Mutations in a minibinder against Q553D3

The target is the protein with UniProt accession Q553D3, or possibly one domain of it: NRFKSVNELYSTELSYLNSLLILRDFYFIPMEVEARVTKLFKSEEINKVFSNLKSILQISTEITHLLEERLSVSPVKIGDIFVKFAPIFKIYVEYVNNFDKVAPQLKAMTENPQSKKFFSEQRNKSRVATDINSLLIMPVQRCPRYELLLREILKHTQEDHVEFKNIKSAYESIKDINKYINDR

The starting design is a 95-residue minibinder: GSRVKILVIVMGDSPEKLREFAERVIEEARKLAEKLGGKITVVVTEDGNRLLIVIYVEGLTPEEAKEIAERLKELAEELAKKLGLEVYIIVEIEK

The predicted pose of the binder on its target:
Amino acid sequence: NRFKSVNELYSTELSYLNSLLILRDFYFIPMEVEARVTKLFKSEEINKVFSNLKSILQISTEITHLLEERLSVSPVKIGDIFVKFAPIFKIYVEYVNNFDKVAPQLKAMTENPQSKKFFSEQRNKSRVATDINSLLIMPVQRCPRYELLLREILKHTQEDHVEFKNIKSAYESIKDINKYINDR
Amino acid sequence: GSRVKILVIVMGDSPEKLREFAERVIEEARKLAEKLGGKITVVVTEDGNRLLIVIYVEGLTPEEAKEIAERLKELAEELAKKLGLEVYIIVEIEK
């Protein structure tokens, strides 16, 4: 039903946000500290691995907060959020275009035993079994997932529903953005 | 009272123009908040050729919240155009 599909959009956004926070707090920030203090990493290596993660994290933070607010009010209206954010998702182009360089960069870095130890220690501290590569791919997958989630919501939204117009617009906007990202 | 949250994402190739943009938008936000008796908080994050500016203003009437949001959005858009910067603005008014 519609309620289930909207809740799936929210629950997967919260999970996505939590993964981005793990990347920031257990990898990106500690790596910047090591680059400054011990010189274990170079800034250029860190930037190649993470790209524009901070911008993506801010976007997910805002979407999560808006979804939480909208789910607490009846009727639940979320289509306008994605219409509004669709043009901002163009920021994902930079991340997606950089992604094929990430795994080779991490492999090169972990040839240094000290770096390999660092990544193992940070993974243990995060208490998440998922390795950094599995976290880093999540932004690449998120915009396509938004399209599928919005399509499912639209499928369960009757044409005379107050939200039909906005959900349809959101779906079409995200579909256009995914084409934009894919073509670049 | 009402609270306004404004997210501004501004980007361009000139650090100097990005700084000018941020300073002028933040200055205007502070002036409007003071005039209306609101409490303002500003958080700025740098991300490559982007600045992420979050502005919170609390303690406003609904009419004041709408006014400050409209004024800041107009300023940010006009200033970005003048400086040759790309900008995205999300405004949220709570209560």
């Amino acid at each position: 039903n519609r309620f289930k599909s909207v809740n799936e959009l929210y629950s997967t956004e919260l999970s996505y946000l939590n993964s981005l926070l793990i990347l920031r707090d257990f990898y990106f920030i500690p790596m910047e500290v090591e680059a400054r203090v011990t010189k274990l990493f170079k800034s250029e290596e860190i930037n190649k691995v993470f790209s524009n993660l901070k911008s993506i994290l801010q976007i997910s933070t805002e979407i999560t907060h808006l979804l939480e607010e909208r789910l607490s009010v009846s009727p639940v209206k979320i289509g306008d959020i994605f219409v509004k954010f669709a043009p901002i998702f163009k920021i994902y182009v930079e991340y997606v275009n950089n992604f094929d360089k990430v795994a080779p960069q991490l492999k090169a870095m972990t040839e240094n035993p000290q770096s390999k130890k660092f990544f193992s220690e940070q993974r243990n501290k995060s208490r998440v079994a998922t390795d950094i590569n599995s976290l880093l791919i999540m932004p690449v997958q998120r915009c396509p997932r938004y399209e599928l989630l919005l399509r499912e919501i639209l499928k369960h939204t009757q044409e005379d529903h107050v939200e039909f117009k906005n959900i349809k617009s959101a779906y079409e906007s995200i579909k256009d953005i995914n084409k934009y990202i894919n073509d670049r | 009272g009402s609270r306004v949250k404004i997210l501004v994402i501004v980007m361009g190739d000139s650090p100097e123009k990005l700084r000018e943009f941020a300073e002028r938008v933040i200055e205007e936000a502070r002036k409007l908040a003071e005039k209306l008796g609101g409490k303002i908080t500003v958080v700025v994050t740098e991300d490559g050729n982007r600045l992420l500016i979050v502005i919170y203003v609390e303690g406003l009437t609904p009419e004041e919240a709408k006014e400050i949001a409209e004024r800041l959005k107009e300023l940010a858009e006009e200033l970005a155009k003048k400086l040759g910067l790309e900008v995205y603005i999300i405004v949220e008014i709570e209560k």

The site is mostly helical, and the binder meets it with four strands. Binder Y88 and I90 cover a largely hydrophobic patch that includes target F85, P87 and I88, while binder T45, E46, D47 and L52 face a polar stretch around target K54, S55 and Q58. Binder K5 and R50 form salt bridges with target E62 and E94, respectively. All structures here are computer models, and every effect on binding is predicted from them rather than measured.

The first variant, R3Y/Y56T, changes two binder residues that make no consistent contact with the target. It is predicted to bind about as tightly as the starting design, which remains the current lead. Y3 rests against target E69 and hydrogen-bonds to it, while T56 stays out of contact, so an added hydrogen bond need not bring a net gain.

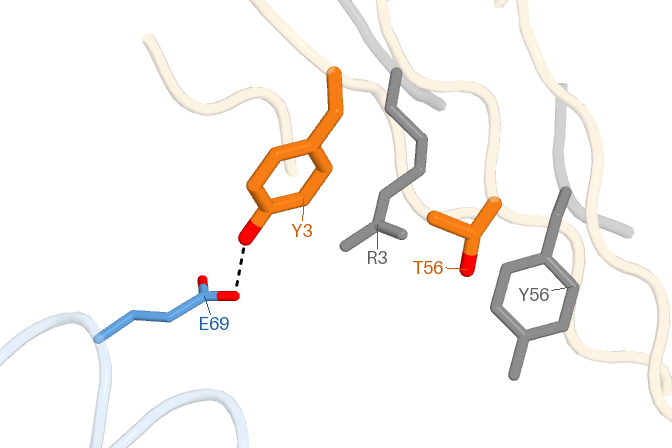
R3Y/Y56T is shown with target E69, with old side chains in gray, new ones in orange and target residues in blue. Throughout, dashed lines are the polar contacts of just the one model drawn; some don't hold up in repeat predictions, and the text doesn't count them.

L52Y/Y56T pairs the same threonine with a change at binder L52, which lies against target S55 and Q58. The variant is computed to be strongly unfavorable, and no reliable binding arrangement emerges. Since Y56T is tolerated alongside R3Y, the likelier cause is a tyrosine too bulky for the space at position 52.

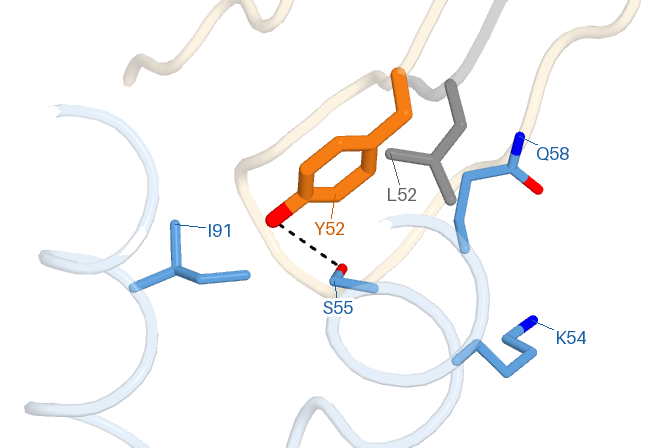
L52Y is shown with target K54, S55, Q58 and I91.

Y56T/Y88F combines the threonine with removal of the hydroxyl from binder Y88, whose ring sits on target P87 and I88. It comes out slightly ahead in the prediction and becomes the current lead. F88 keeps both contacts, binder R3 gains a salt bridge to target E69, and binder L7 shifts from target Q58 to F85. A small adjustment in fit may explain the gain, which cannot be assigned to either mutation.

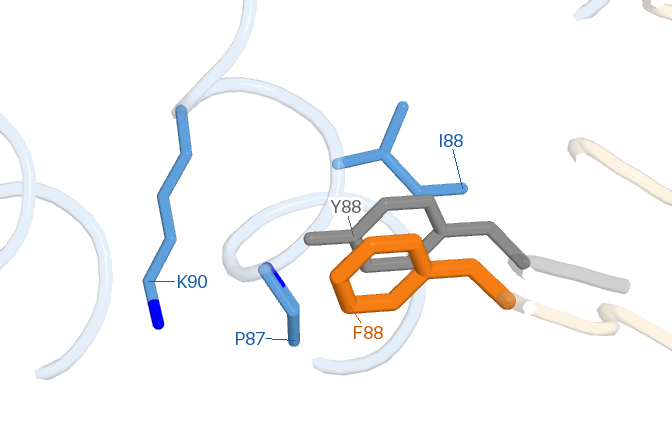
Y88F is shown with target P87, I88 and K90.

V54T/F88Y puts a polar group at binder V54, which touches target E62, and restores the hydroxyl on the ring over P87 and I88. Predicted binding is essentially unchanged, and the current lead stays. Y88 keeps the ring contacts, while T54 only grazes target Q58. Elsewhere the R3 salt bridge disappears and binder E94 gains a hydrogen bond to target H65, so losses and gains may cancel.

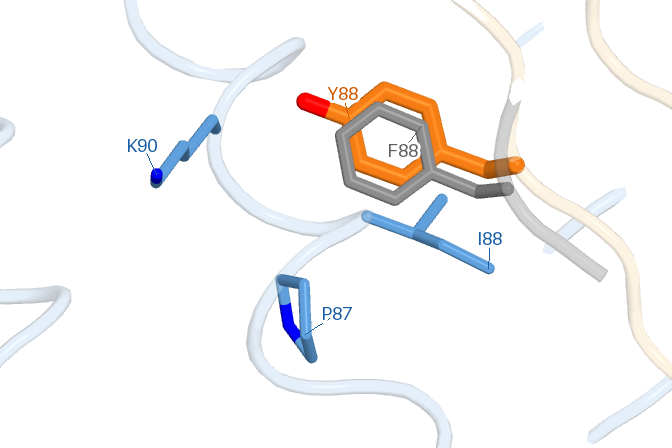
F88Y, from V54T/F88Y, is shown with target P87, I88 and K90.

K5M/F88Y makes the same ring change and replaces binder K5, the salt-bridge partner of target E62. This variant slightly underperforms in silico. M5 merely brushes target E62 and L66, and R3 loses its bridge to E69, although Y88 adds a hydrogen bond to the target K84 backbone. Lost charge pairing with this acidic surface is a plausible cause.

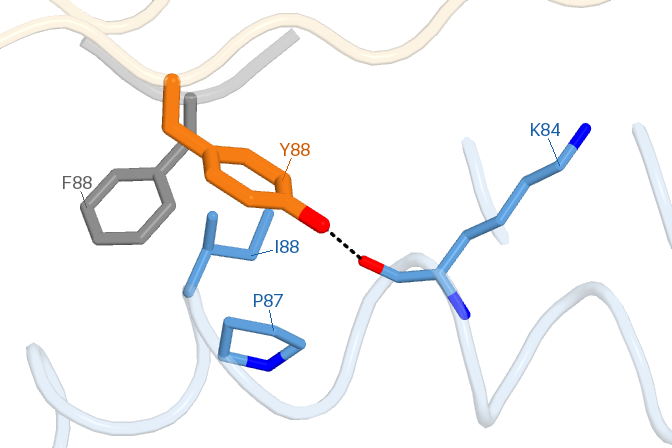
F88Y, from K5M/F88Y, is shown with target K84, P87 and I88.

T45Y/E92Y replaces binder T45, in light contact with target K54 and Q58, and binder E92, which touches target L66 and forms salt bridges with R70 and K84. The pair is predicted to bind far more weakly. The binder cannot be placed with confidence, and either the added bulk or the loss of the carboxylate could be responsible.

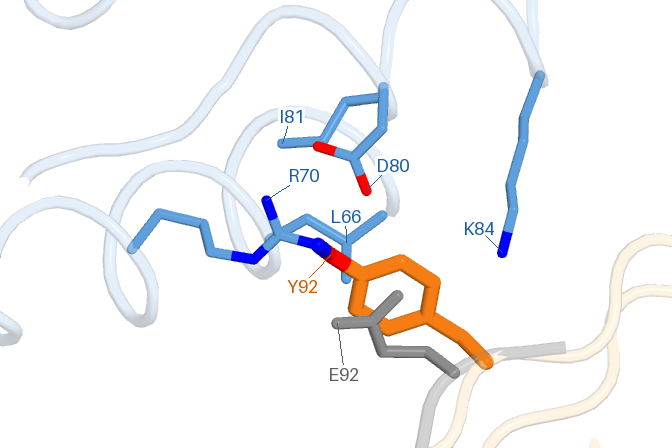
E92Y is shown with target L66, R70, D80, I81 and K84.

V43Y/F88Y enlarges binder V43, which has no regular target partner, and again puts tyrosine over target P87 and I88. It is computed to be slightly favorable, so the current lead is now the starting design plus V43Y/Y56T. Y43 makes no consistent contact and Y88 has the same partners as F88, leaving the gain unexplained.

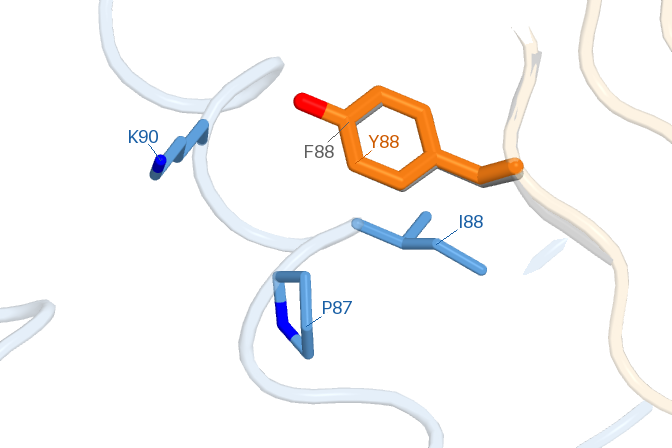
F88Y, from V43Y/F88Y, is shown with target P87, I88 and K90.

Y43V/V54I restores valine at the noncontacting position 43 and lengthens binder V54, which now touches target Q58 and E62. The variant comes out behind in the prediction. I54 meets the same two residues and V43 meets none, so the contacts offer no clear reason.

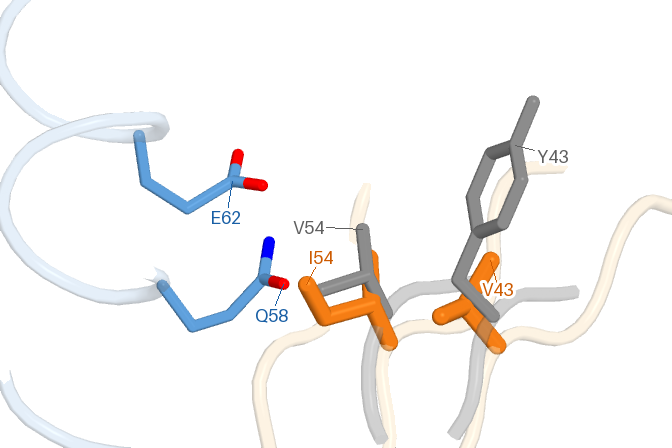
V54I and Y43V are shown with target Q58 and E62.

Y43V/E92D couples that reversion with a shortening of binder E92, which lies on target L66 and pairs with R70 and K84. It is predicted to bind more tightly and becomes the current lead, now Y56T/E92D relative to the start. D92 keeps those contacts despite lying near the like charges of target E69 and D80. Binder R50 gains a hydrogen bond to target S55, and binder Y88 gains one to the K84 backbone. The shorter acid may let the strands settle better, although it is not tested apart from Y43V.

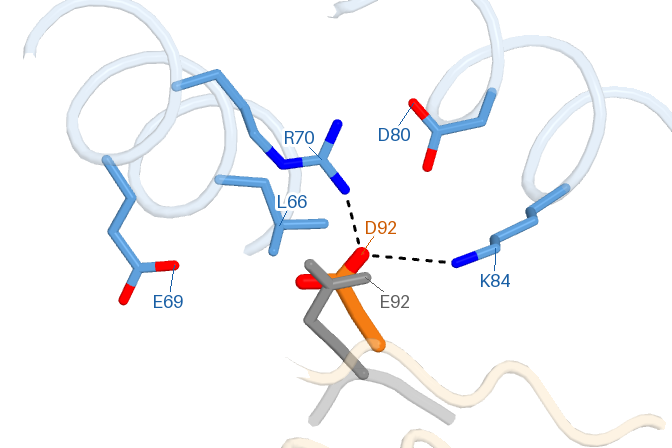
E92D is shown with target L66, E69, R70, D80 and K84.

I9F/D92E places a ring at binder I9, which touches target I88, and lengthens the acid paired with R70 and K84. It underperforms by a wide margin in silico. F9 reaches target I91 as well as I88, and E92 keeps both salt bridges, but binder T45 and R50 lose their hydrogen bonds to target Q58 and S55. The larger side chains may disturb the fit along this polar stretch.

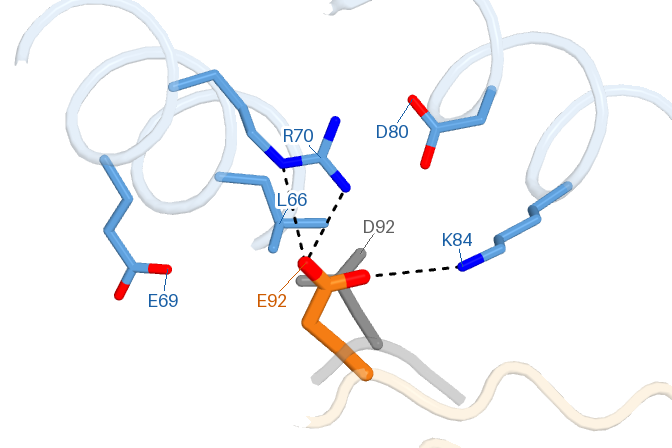
D92E, from I9F/D92E, is shown with target L66, E69, R70, D80 and K84.

M11R/D92E lengthens the same acid and puts a charge at binder M11, which has no consistent target contact. Binding is predicted to be much weaker, and the model gives no dependable placement. Arginine may be poorly accommodated near the hydrophobic patch, but its effect cannot be separated from that of D92E.

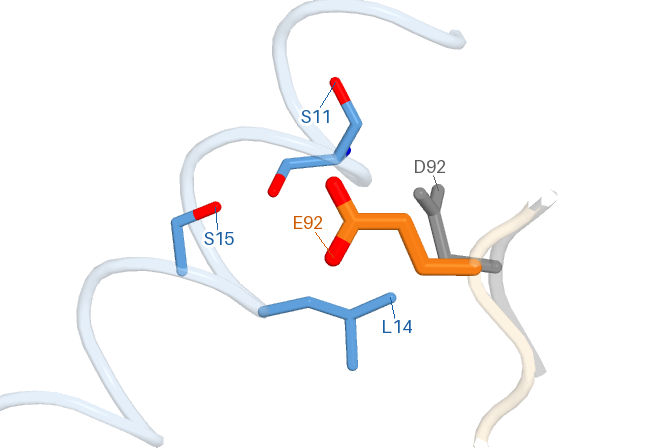
D92E is shown with the old binder laid onto the new pose, alongside target S11, L14 and S15.

I9L/D92E again lengthens the acid, and swaps the isoleucine against target I88 for its isomer. The combination is computed to be unfavorable. Like F9, L9 touches target I88 and I91, and the same hydrogen bonds to Q58 and S55 disappear. With D92E common to both variants, leucine costs less than phenylalanine, which suggests limited room at position 9.

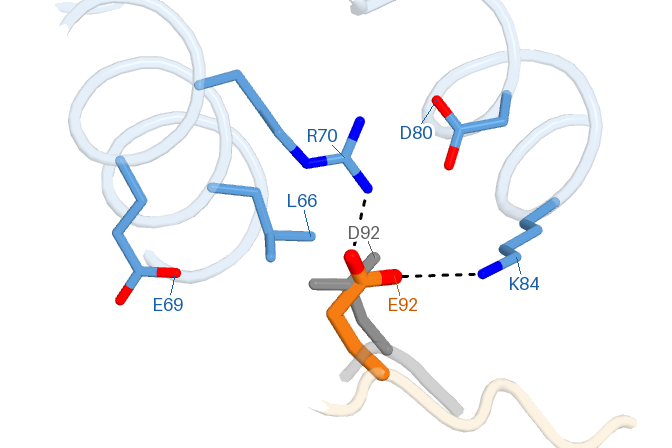
D92E, from I9L/D92E, is shown with target L66, E69, R70, D80 and K84.

T56V/D92E joins the longer acid to a hydroxyl-to-methyl swap at binder T56, which lies outside the regular contacts. It comes out far behind in the prediction. V56 also makes no consistent contact, but E92 now lacks both salt bridges, and binder R3, L7 and I9 lose their contacts with target E69, F85 and I88, respectively. This suggests a broader shift in fit. Every variant carrying D92E falls behind, which points to a preference for aspartate without isolating it.

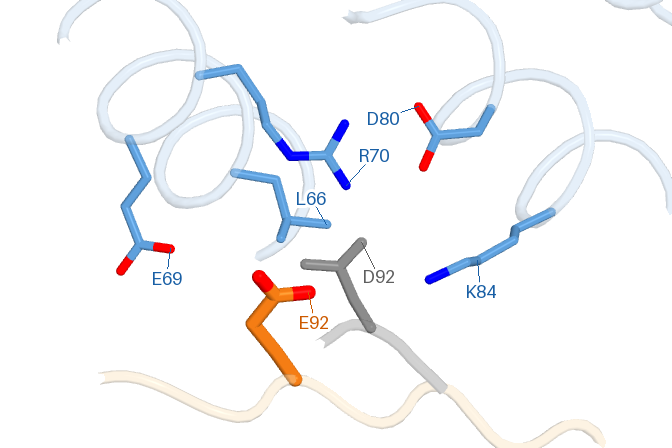
D92E, from T56V/D92E, is shown with target L66, E69, R70, D80 and K84.

L7F/E94R enlarges binder L7, which touches target F85, and reverses the charge of binder E94, which pairs with target R70 but sits near the acidic E69. The variant outperforms the current lead in silico, and both mutations are carried forward. F7 spans target Q58, I59, E62 and F85, while R94 lies against E69 and forms a salt bridge with it in place of the one to R70. Fuller packing and relief of charge repulsion could each contribute.

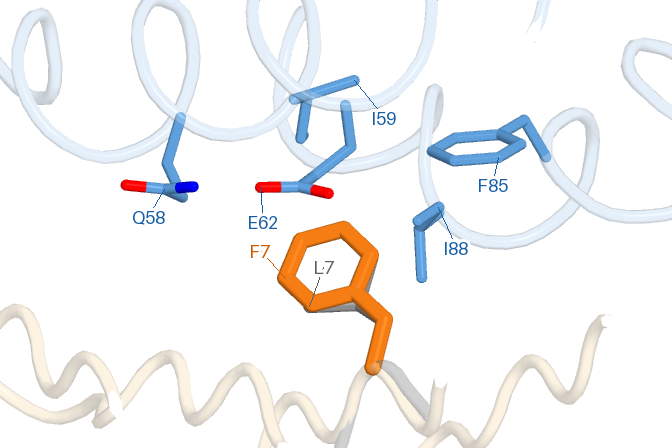
L7F is shown with target Q58, I59, E62, F85 and I88.

L52T puts a smaller, polar side chain in place of the binder leucine against target S55 and Q58. This single mutation is predicted to bind far more weakly and is not kept. T52 touches only Q58, and binder T45 and R50 lose their hydrogen bonds to Q58 and S55. Together with the tyrosine variant, this suggests that leucine has the size and shape to support the surrounding polar contacts.

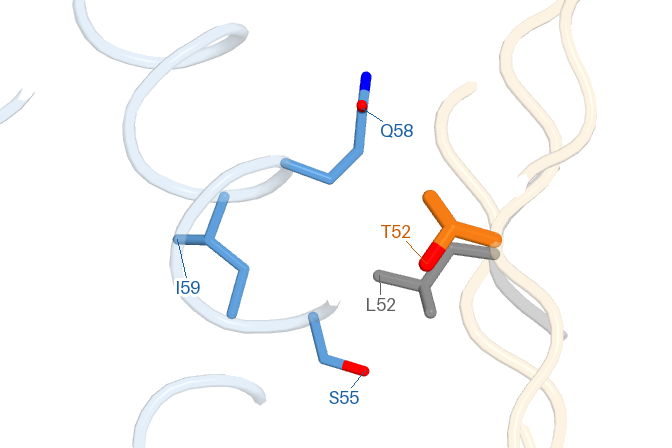
L52T is shown with target S55, Q58 and I59.

The best design overall carries L7F/Y56T/E92D/E94R. It has a confidently modelled interface and is predicted to bind far more tightly than the start.

Its sequence is: GSRVKIFVIVMGDSPEKLREFAERVIEEARKLAEKLGGKITVVVTEDGNRLLIVITVEGLTPEEAKEIAERLKELAEELAKKLGLEVYIIVDIRK

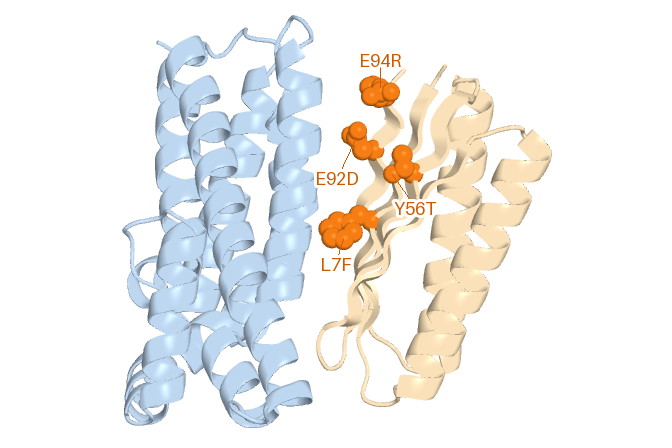
The whole final complex is shown with the target in pale blue, the binder in pale orange and the side chains that differ from the start as orange spheres.

Against this target, the predictions favor a hydrophobic center flanked by matched polar groups. The center uses phenylalanine at binder position 7 to reach target I59 and F85, isoleucines at 9 and 90 against I88, and either tyrosine or phenylalanine at 88 over P87 and I88. On one flank, leucine is preferred at binder position 52, with V54 nearby and T45, E46, D47 and R50 supplying hydrogen bonds to target K54, S55 and Q58. On the other, the favored design sets positive side chains at 3, 5 and 94 against target E62 and E69, and a short acid at 92 against R70 and K84.

The clearest thing to avoid is threonine at binder position 52. The evidence against tyrosine there, leucine or phenylalanine at 9, arginine at 11, isoleucine at 54, valine at 56, tyrosines at 45 and 92, and loss of the charge at 5 comes from paired mutations and is less certain. Across these variants, the predictions favor extra packing when it leaves the neighboring hydrogen bonds intact.